Researcher: The target is the bacterial molybdopterin synthase sulfur carrier subunit.

Target sequence: MKILFFGRLKDITGVEEIEINGHENLESLKKFLIEKFPGLRREVFTIAINFEIAGDDIKLKQDDEIALLPPIAGG

Starting minibinder: KKISTELIDLLEALFDGPEDPEEQKKRLRKLLKVIFDEFGDPNGDYDDDYGSNLKFLKKFLKLFKELRKSPDRKKVFDEFKELLEELEQ

Modeller: Every structure and binding effect here is a computed prediction, not a measurement.

Researcher: The first trial edits the binder with K33→Q, F39→W and F64→W. In helix 2, K33 lies against target F6, near the like-charged target K10, and F39 shares a backbone hydrogen bond with target A73. F64, in helix 3, grazes target F51. What happens?

Modeller: Binding is expected to stay about the same, so the starting sequence remains the working design. Q33 hydrogen-bonds to the target's K10 and F5 backbone, while the tryptophans keep the old contacts. Removing the like charge brings no evident gain in this combination.

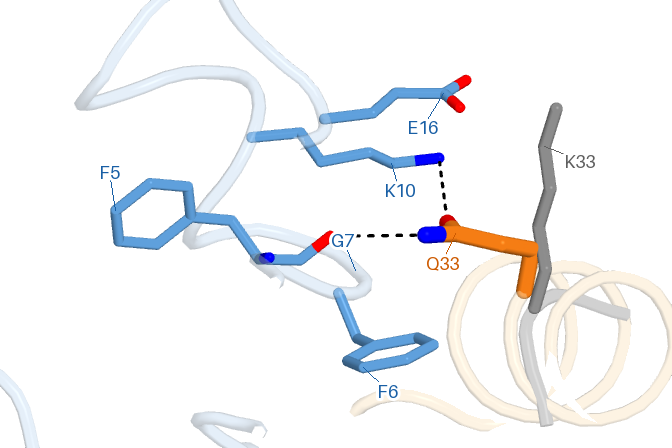
K33→Q beside target F5, F6 and K10, with the old side chain gray, the new one orange and target residues blue. These views use one predicted model apiece and draw its polar contacts as dashes; the description keeps to bonds found in a majority of the models.

Researcher: What about the loop edits D41→Q and Y46→K? D41 skims target R8, P71 and A73; Y46 hydrogen-bonds to target E43 and rests on target P71.

Modeller: Little change is expected, and neither is kept. K46 leans on target V44 instead, and binder P42 loses its backbone bond to target R8, suggesting these loop contacts are dispensable.

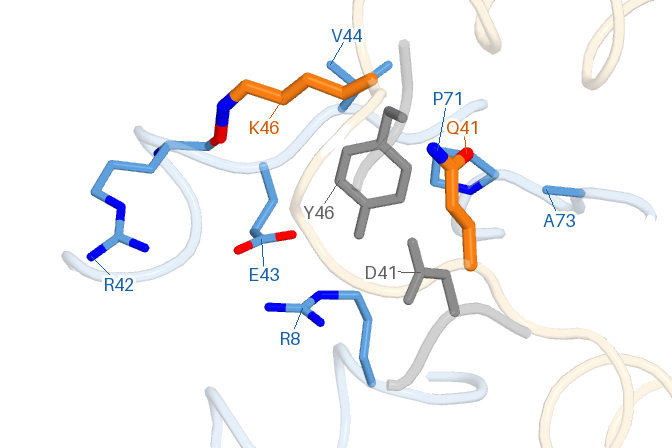
Y46→K and D41→Q near target R8, E43, V44 and P71.

Researcher: Next come R29→L, F39→Y and Y46→F. R29, in helix 2, touches target L4 and F51 and forms a salt bridge with target E65; the others have the contacts already described.

Modeller: The set is expected to be neutral and is dropped. L29 retains the packing, Y39 retains the backbone bond, and F46 covers target P71 through A73. Binder K25 takes over the salt bridge, which may compensate.

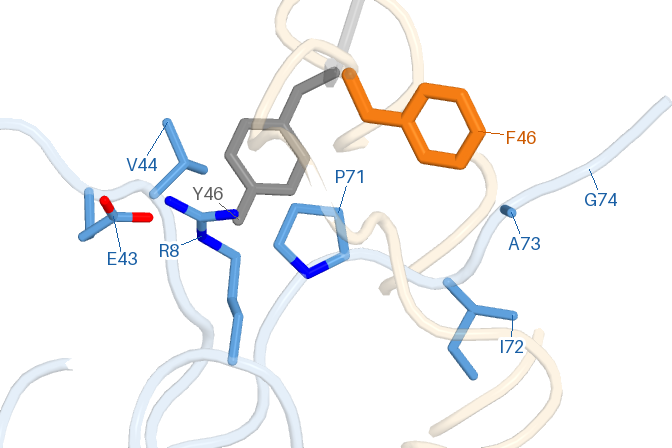
Y46→F beside target E43, P71, I72 and A73.

Researcher: And K25→N with R29→W? K25 only brushes target E65, R29's charge partner.

Modeller: Predicted binding holds level, so the working design stands. N25 meets target F51, while W29 spreads over target L4, F6, F51 and A67 and hydrogen-bonds to target E65. Binder L32 loses target F51, so the packing may be merely redistributed.

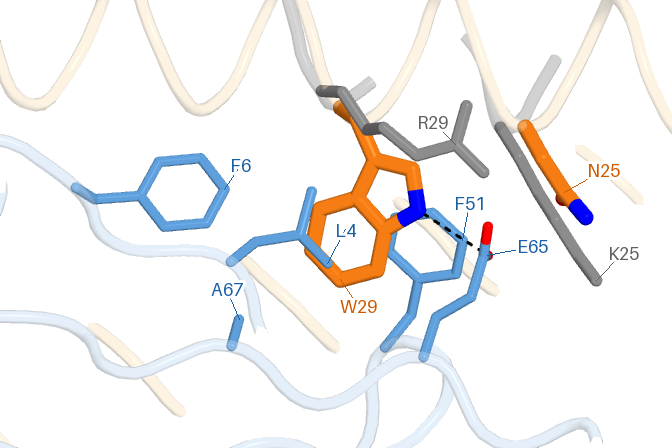
R29→W and K25→N with target L4, F6, F51 and E65.

Researcher: How do F39→L and L61→I fare? F39 has its backbone bond to target A73, and L61, in helix 3, sits against target F51 and I53.

Modeller: They are expected to hurt and are discarded. The old contacts survive, L39 adds target I72, and I61 adds target E52, so the contacts don't explain the decline.

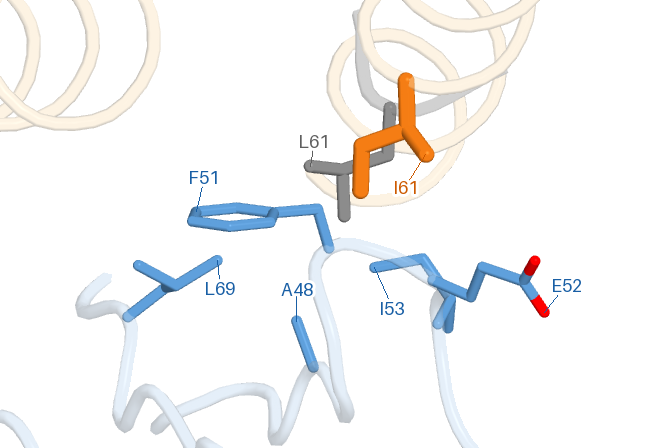
L61→I beside target F51, E52 and I53.

Researcher: Then F39→E, P42→Y and Y50→W? The backbones of F39 and P42 bond to target A73 and R8 respectively, while Y50, in helix 3, touches target V44.

Modeller: This set is also expected to hurt and is left behind. Y42 reaches target A73 and G75, and W50 adds target F45 and P71, but both backbone bonds disappear. That loss, or a charge beside nonpolar target I72, may contribute.

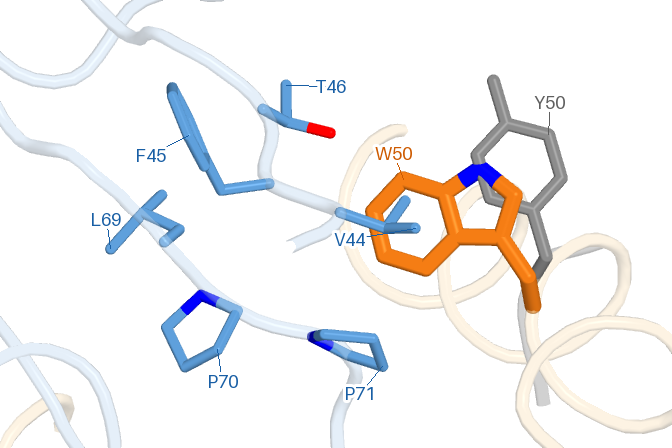
Y50→W with target V44, F45 and P71.

Researcher: What of I35→V in helix 2 and N43→H in the loop? I35 grazes target I72, and N43 grazes target R8.

Modeller: No real difference is expected, and neither stays. Both replacements remain on the fringe, probably too loosely engaged to matter.

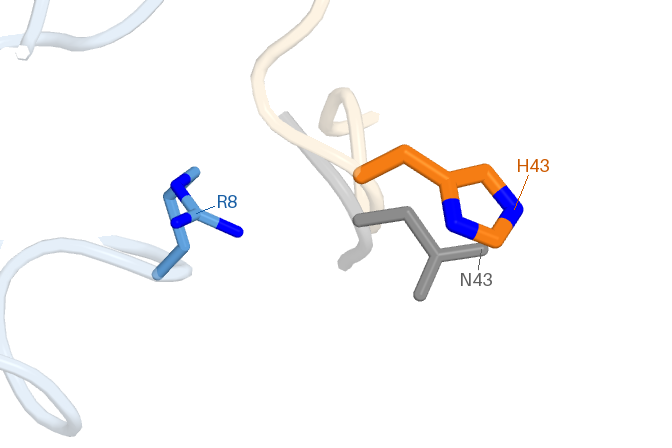
N43→H near target R8.

Researcher: Now D48→Y and N53→S. Loop residue D48 has no consistent target contact. N53, in helix 3, touches target P71 and hydrogen-bonds to the target's I72 backbone.

Modeller: The pair is expected to help, and both enter the working design. S53 preserves those interactions, Y48 finds no stable partner, and binder K25 gains target F51. These contacts offer no clear explanation, and neither edit can claim the gain alone.

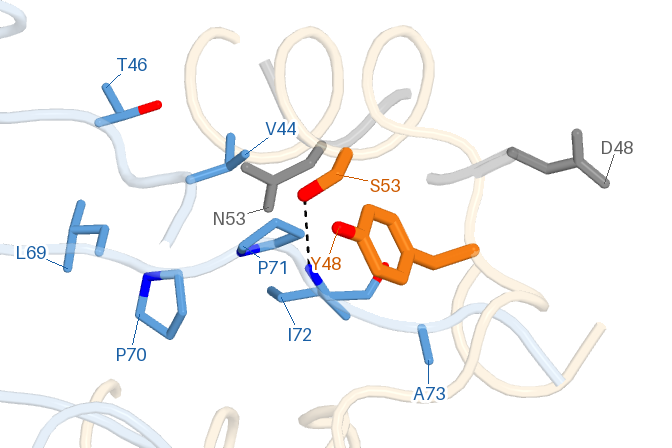
N53→S and D48→Y near target P71, I72 and A73.

Researcher: On that design, what do E22→K and F36→V do in helix 2? E22 has no lasting contact, whereas F36 nestles among target F6, L69, P70 and I72.

Modeller: They are expected to make little difference and are not adopted. K22 stays unengaged, and V36 loses only target L69. Binder I35 and L57 pick up target I72, perhaps offsetting the missing ring.

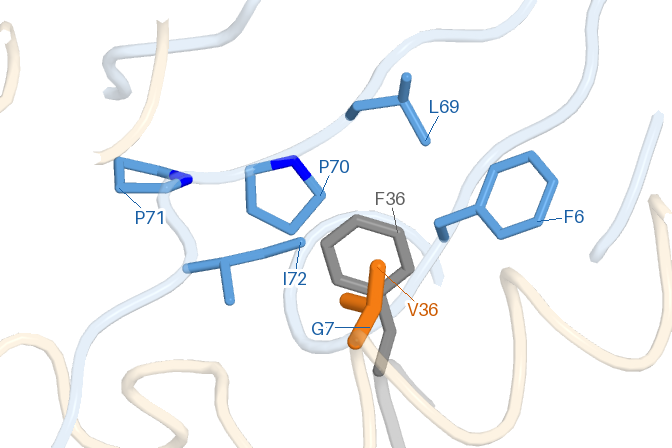
F36→V among target F6, L69, P70 and I72.

Researcher: And Y48→L with Q89→N? Y48 lacks a regular partner, and the binder's terminal Q89 shares a backbone hydrogen bond with target G75.

Modeller: Expected binding is about unchanged, so neither is retained. L48 settles against target P71 through A73 while N89 loses the bond, possibly an even trade.

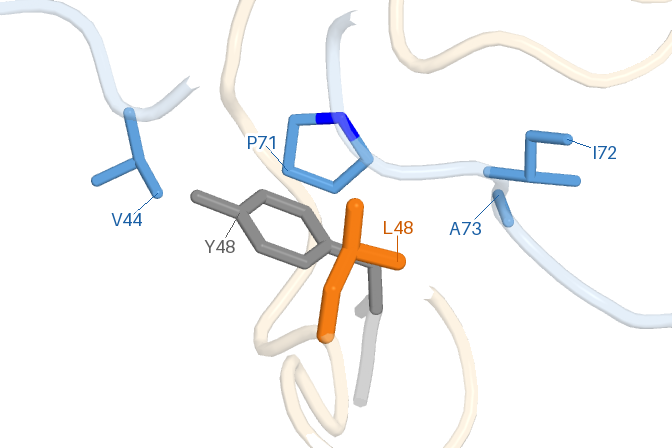
Y48→L beside target P71, I72 and A73.

Researcher: What about L28→P, P42→N and F64→L? In the working design, L28 and F64 both touch target F51, and P42's backbone bonds to target R8.

Modeller: Together they are expected to hurt, and all are dropped. N42 keeps the bond, but P28 scarcely reaches target F51, and binder L64, K25 and R29 lose it. Proline may distort helix 2, loosening the packing around that ring.

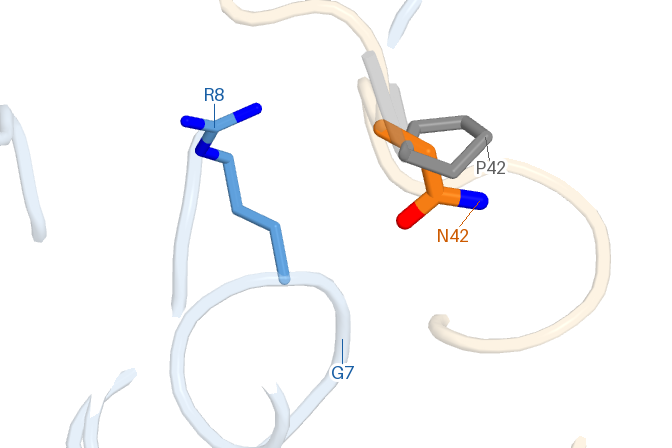
P42→N near target G7 and R8.

Researcher: Next are L32→I, F36→Y and L54→R. L32 touches target F6 and F51, F36 occupies its patch between target F6 and I72, and L54, in helix 3, skims target T46.

Modeller: These are expected to help, and all join the working design. Y36 adds target G7 and a hydrogen bond to the target's P70 backbone. I32 keeps its partners, R54 stays peripheral, and binder F39 trades its backbone bond for packing against target I72. Tyrosine plausibly suits a nonpolar patch with an available backbone carbonyl, though its effect isn't isolated.

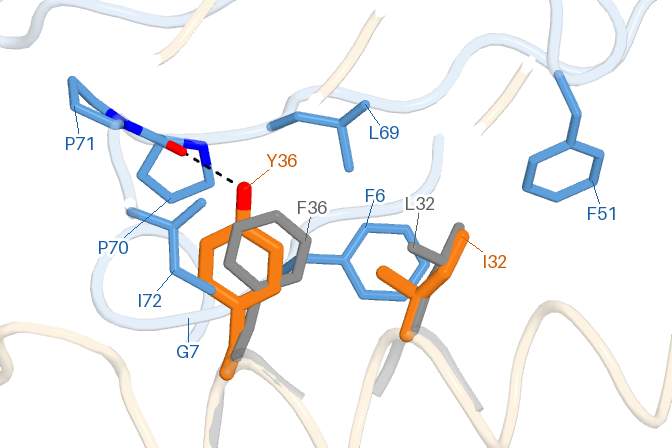
F36→Y and L32→I with target F6, G7, F51 and P70.

Researcher: What follows from Y36→F, Y50→W and S53→F? Y36 bonds to target P70, Y50 touches target V44, and S53 rests on target P71 while bonding to target I72.

Modeller: They are expected to hurt badly and are rejected. W50 adds target F45 and P71, and F53 covers target P70 through I72, but the hydrogen bonds from binder positions 36 and 53 vanish. Extra aromatic bulk seems a poor substitute for them.

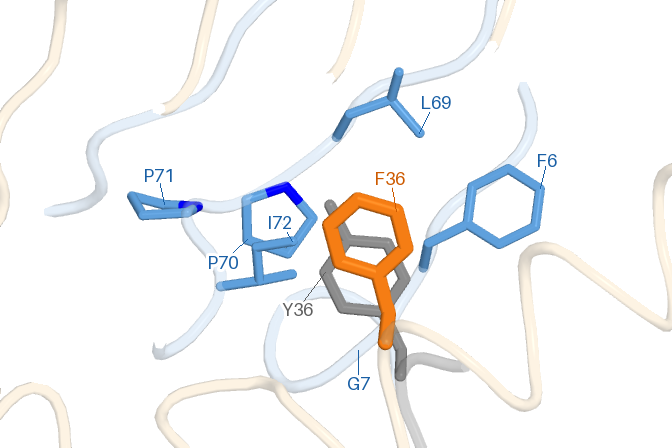
Y36→F among target F6, L69, P70 and I72.

Researcher: How about K33→R and I35→M? K33 still sits near the positive target K10, and I35 hardly reaches target I72.

Modeller: This pair is expected to help and is carried forward. R33 lies against target F6, forms a salt bridge with target E16, and hydrogen-bonds to the target's F5 and E16 backbones. M35 meets target I72, and binder S53 gains a bond to the target's A73 backbone. Longer reach may serve both edits, with arginine also offering more hydrogen-bond donors.

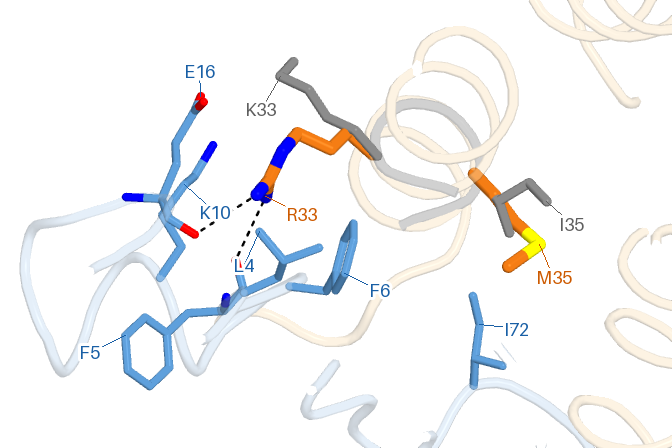
K33→R and I35→M with target F5, F6, E16 and I72.

Researcher: And K58→R with R68→L, in helix 3? K58 leans on target I53; R68 has no persistent contact.

Modeller: The expected effect is neutral, leaving the working design as it is. R58 still meets target I53 and L68 stays unengaged, so these swaps probably offer nothing new.

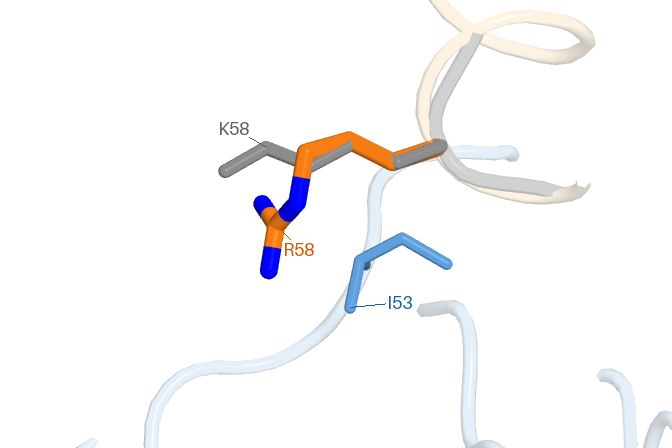
K58→R beside target I53.

Researcher: Consider I32→L and R33→Q. I32 touches target F6 and F51, and R33 engages target F5, F6 and E16.

Modeller: These are expected to hurt, so I32 and R33 stay. L32 keeps the same partners. Q33 retains target F5 and F6 and bonds to target K10, but loses target E16. That suggests the E16 interactions matter, consistent with glutamine offering no evident advantage over lysine earlier.

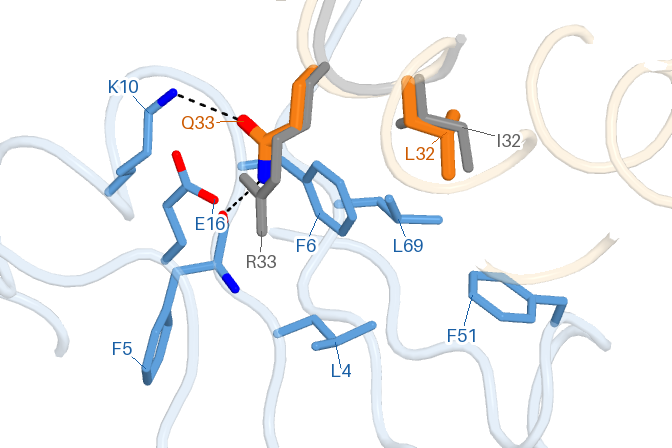
R33→Q and I32→L with target F5, F6, K10, E16 and F51.

Researcher: What do Y36→V and G40→E give? Y36 fills its patch and bonds to target P70, while loop residue G40 brushes target I72.

Modeller: The combination is expected to hurt and is set aside. E40 bonds to the target's R8 backbone, but V36 loses target G7, L69 and the P70 bond. Binder R33 also loses its salt bridge and hydrogen bond with target E16. Those losses probably outweigh the gain.

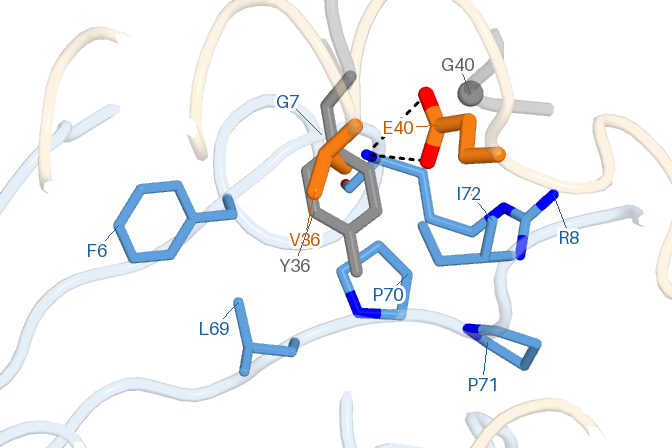
Y36→V and G40→E near target G7, R8, L69 and P70.

Researcher: Suppose Y36→V, at that same patch, comes with K58→R, where lysine touches target I53?

Modeller: That too is expected to hurt and is not kept. R58 holds its contact, while V36 retains only target F6 and P70. Since K58→R appeared in a neutral trial, valine is the likelier cause. It was tolerated in place of phenylalanine, which points to tyrosine's hydroxyl as useful.

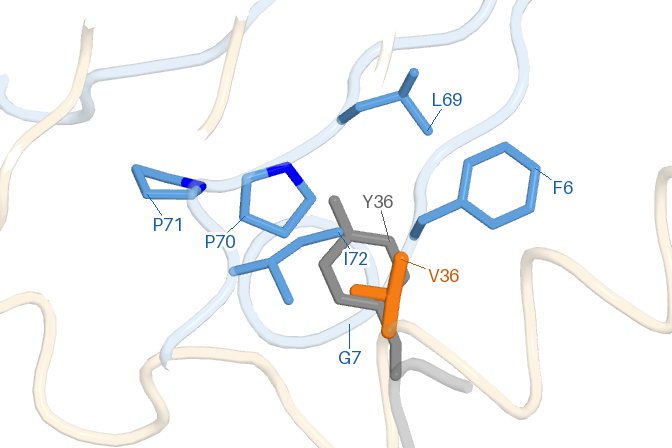
Y36→V among target F6, L69, P70 and I72.

Researcher: And Y36→R with Y50→R, replacing the rings against target P70 and V44 respectively?

Modeller: They are expected to hurt severely and are discarded. No reliable binding arrangement emerges, so new contacts can't be assigned. Placing charges against largely nonpolar surfaces is a plausible cause.

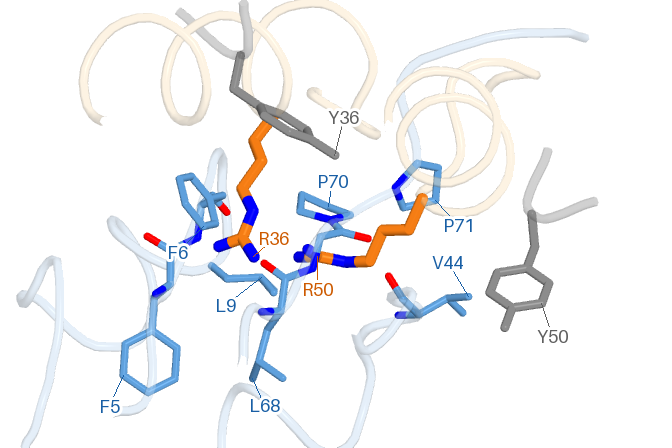
Y36→R and Y50→R, laid onto the working design's pose, near target F6, V44, L69 and P70.

Researcher: Which design comes out best overall?

Modeller: The working design with L32→I, K33→R, I35→M, F36→Y, D48→Y, N53→S and L54→R. It is predicted to bind far better than the start, with a confidently modelled interface.

Final sequence: KKISTELIDLLEALFDGPEDPEEQKKRLRKLIRVMYDEFGDPNGDYDYDYGSSRKFLKKFLKLFKELRKSPDRKKVFDEFKELLEELEQ

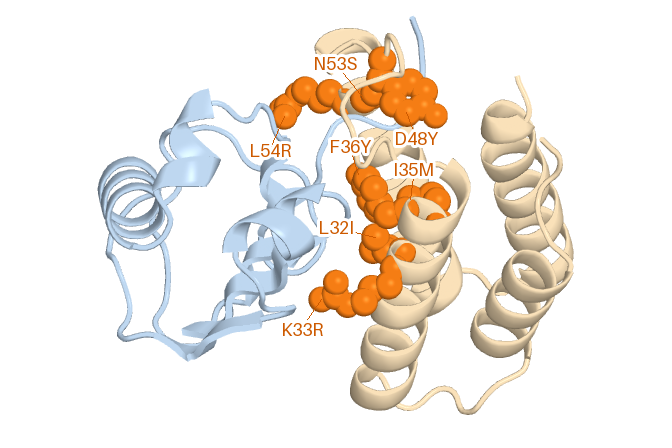
The whole final complex, with the target pale blue, the binder pale orange and side chains that differ from the start as orange spheres.

Researcher: What does this target want from a binder?

Modeller: The predictions favor nonpolar packing combined with hydrogen bonds to the target's backbone, although grouped edits leave individual roles inferred. On binder helix 2, they favor tyrosine at 36, bonding to target P70, and arginine at 33, reaching target F5 and E16. Nonpolar binder residues L28, I32 and L61 surround target F51, while binder M35, F39 and F56 cover target I72.

A small polar side chain at binder position 53 appears to suit the target's P71 to A73 stretch, which binder Y48 also engages in the final model. Binder R29 and K65 pair with target E65 and E52, though R29 looks replaceable.

The predictions argue against proline at binder position 28, replacing Y36 or R33, and combinations that bring bulk to 53, tryptophan or arginine to 50, or leucine or glutamate to 39. They favor preserving the hydrogen bonds from binder positions 33, 36 and 53 over simply adding more packing.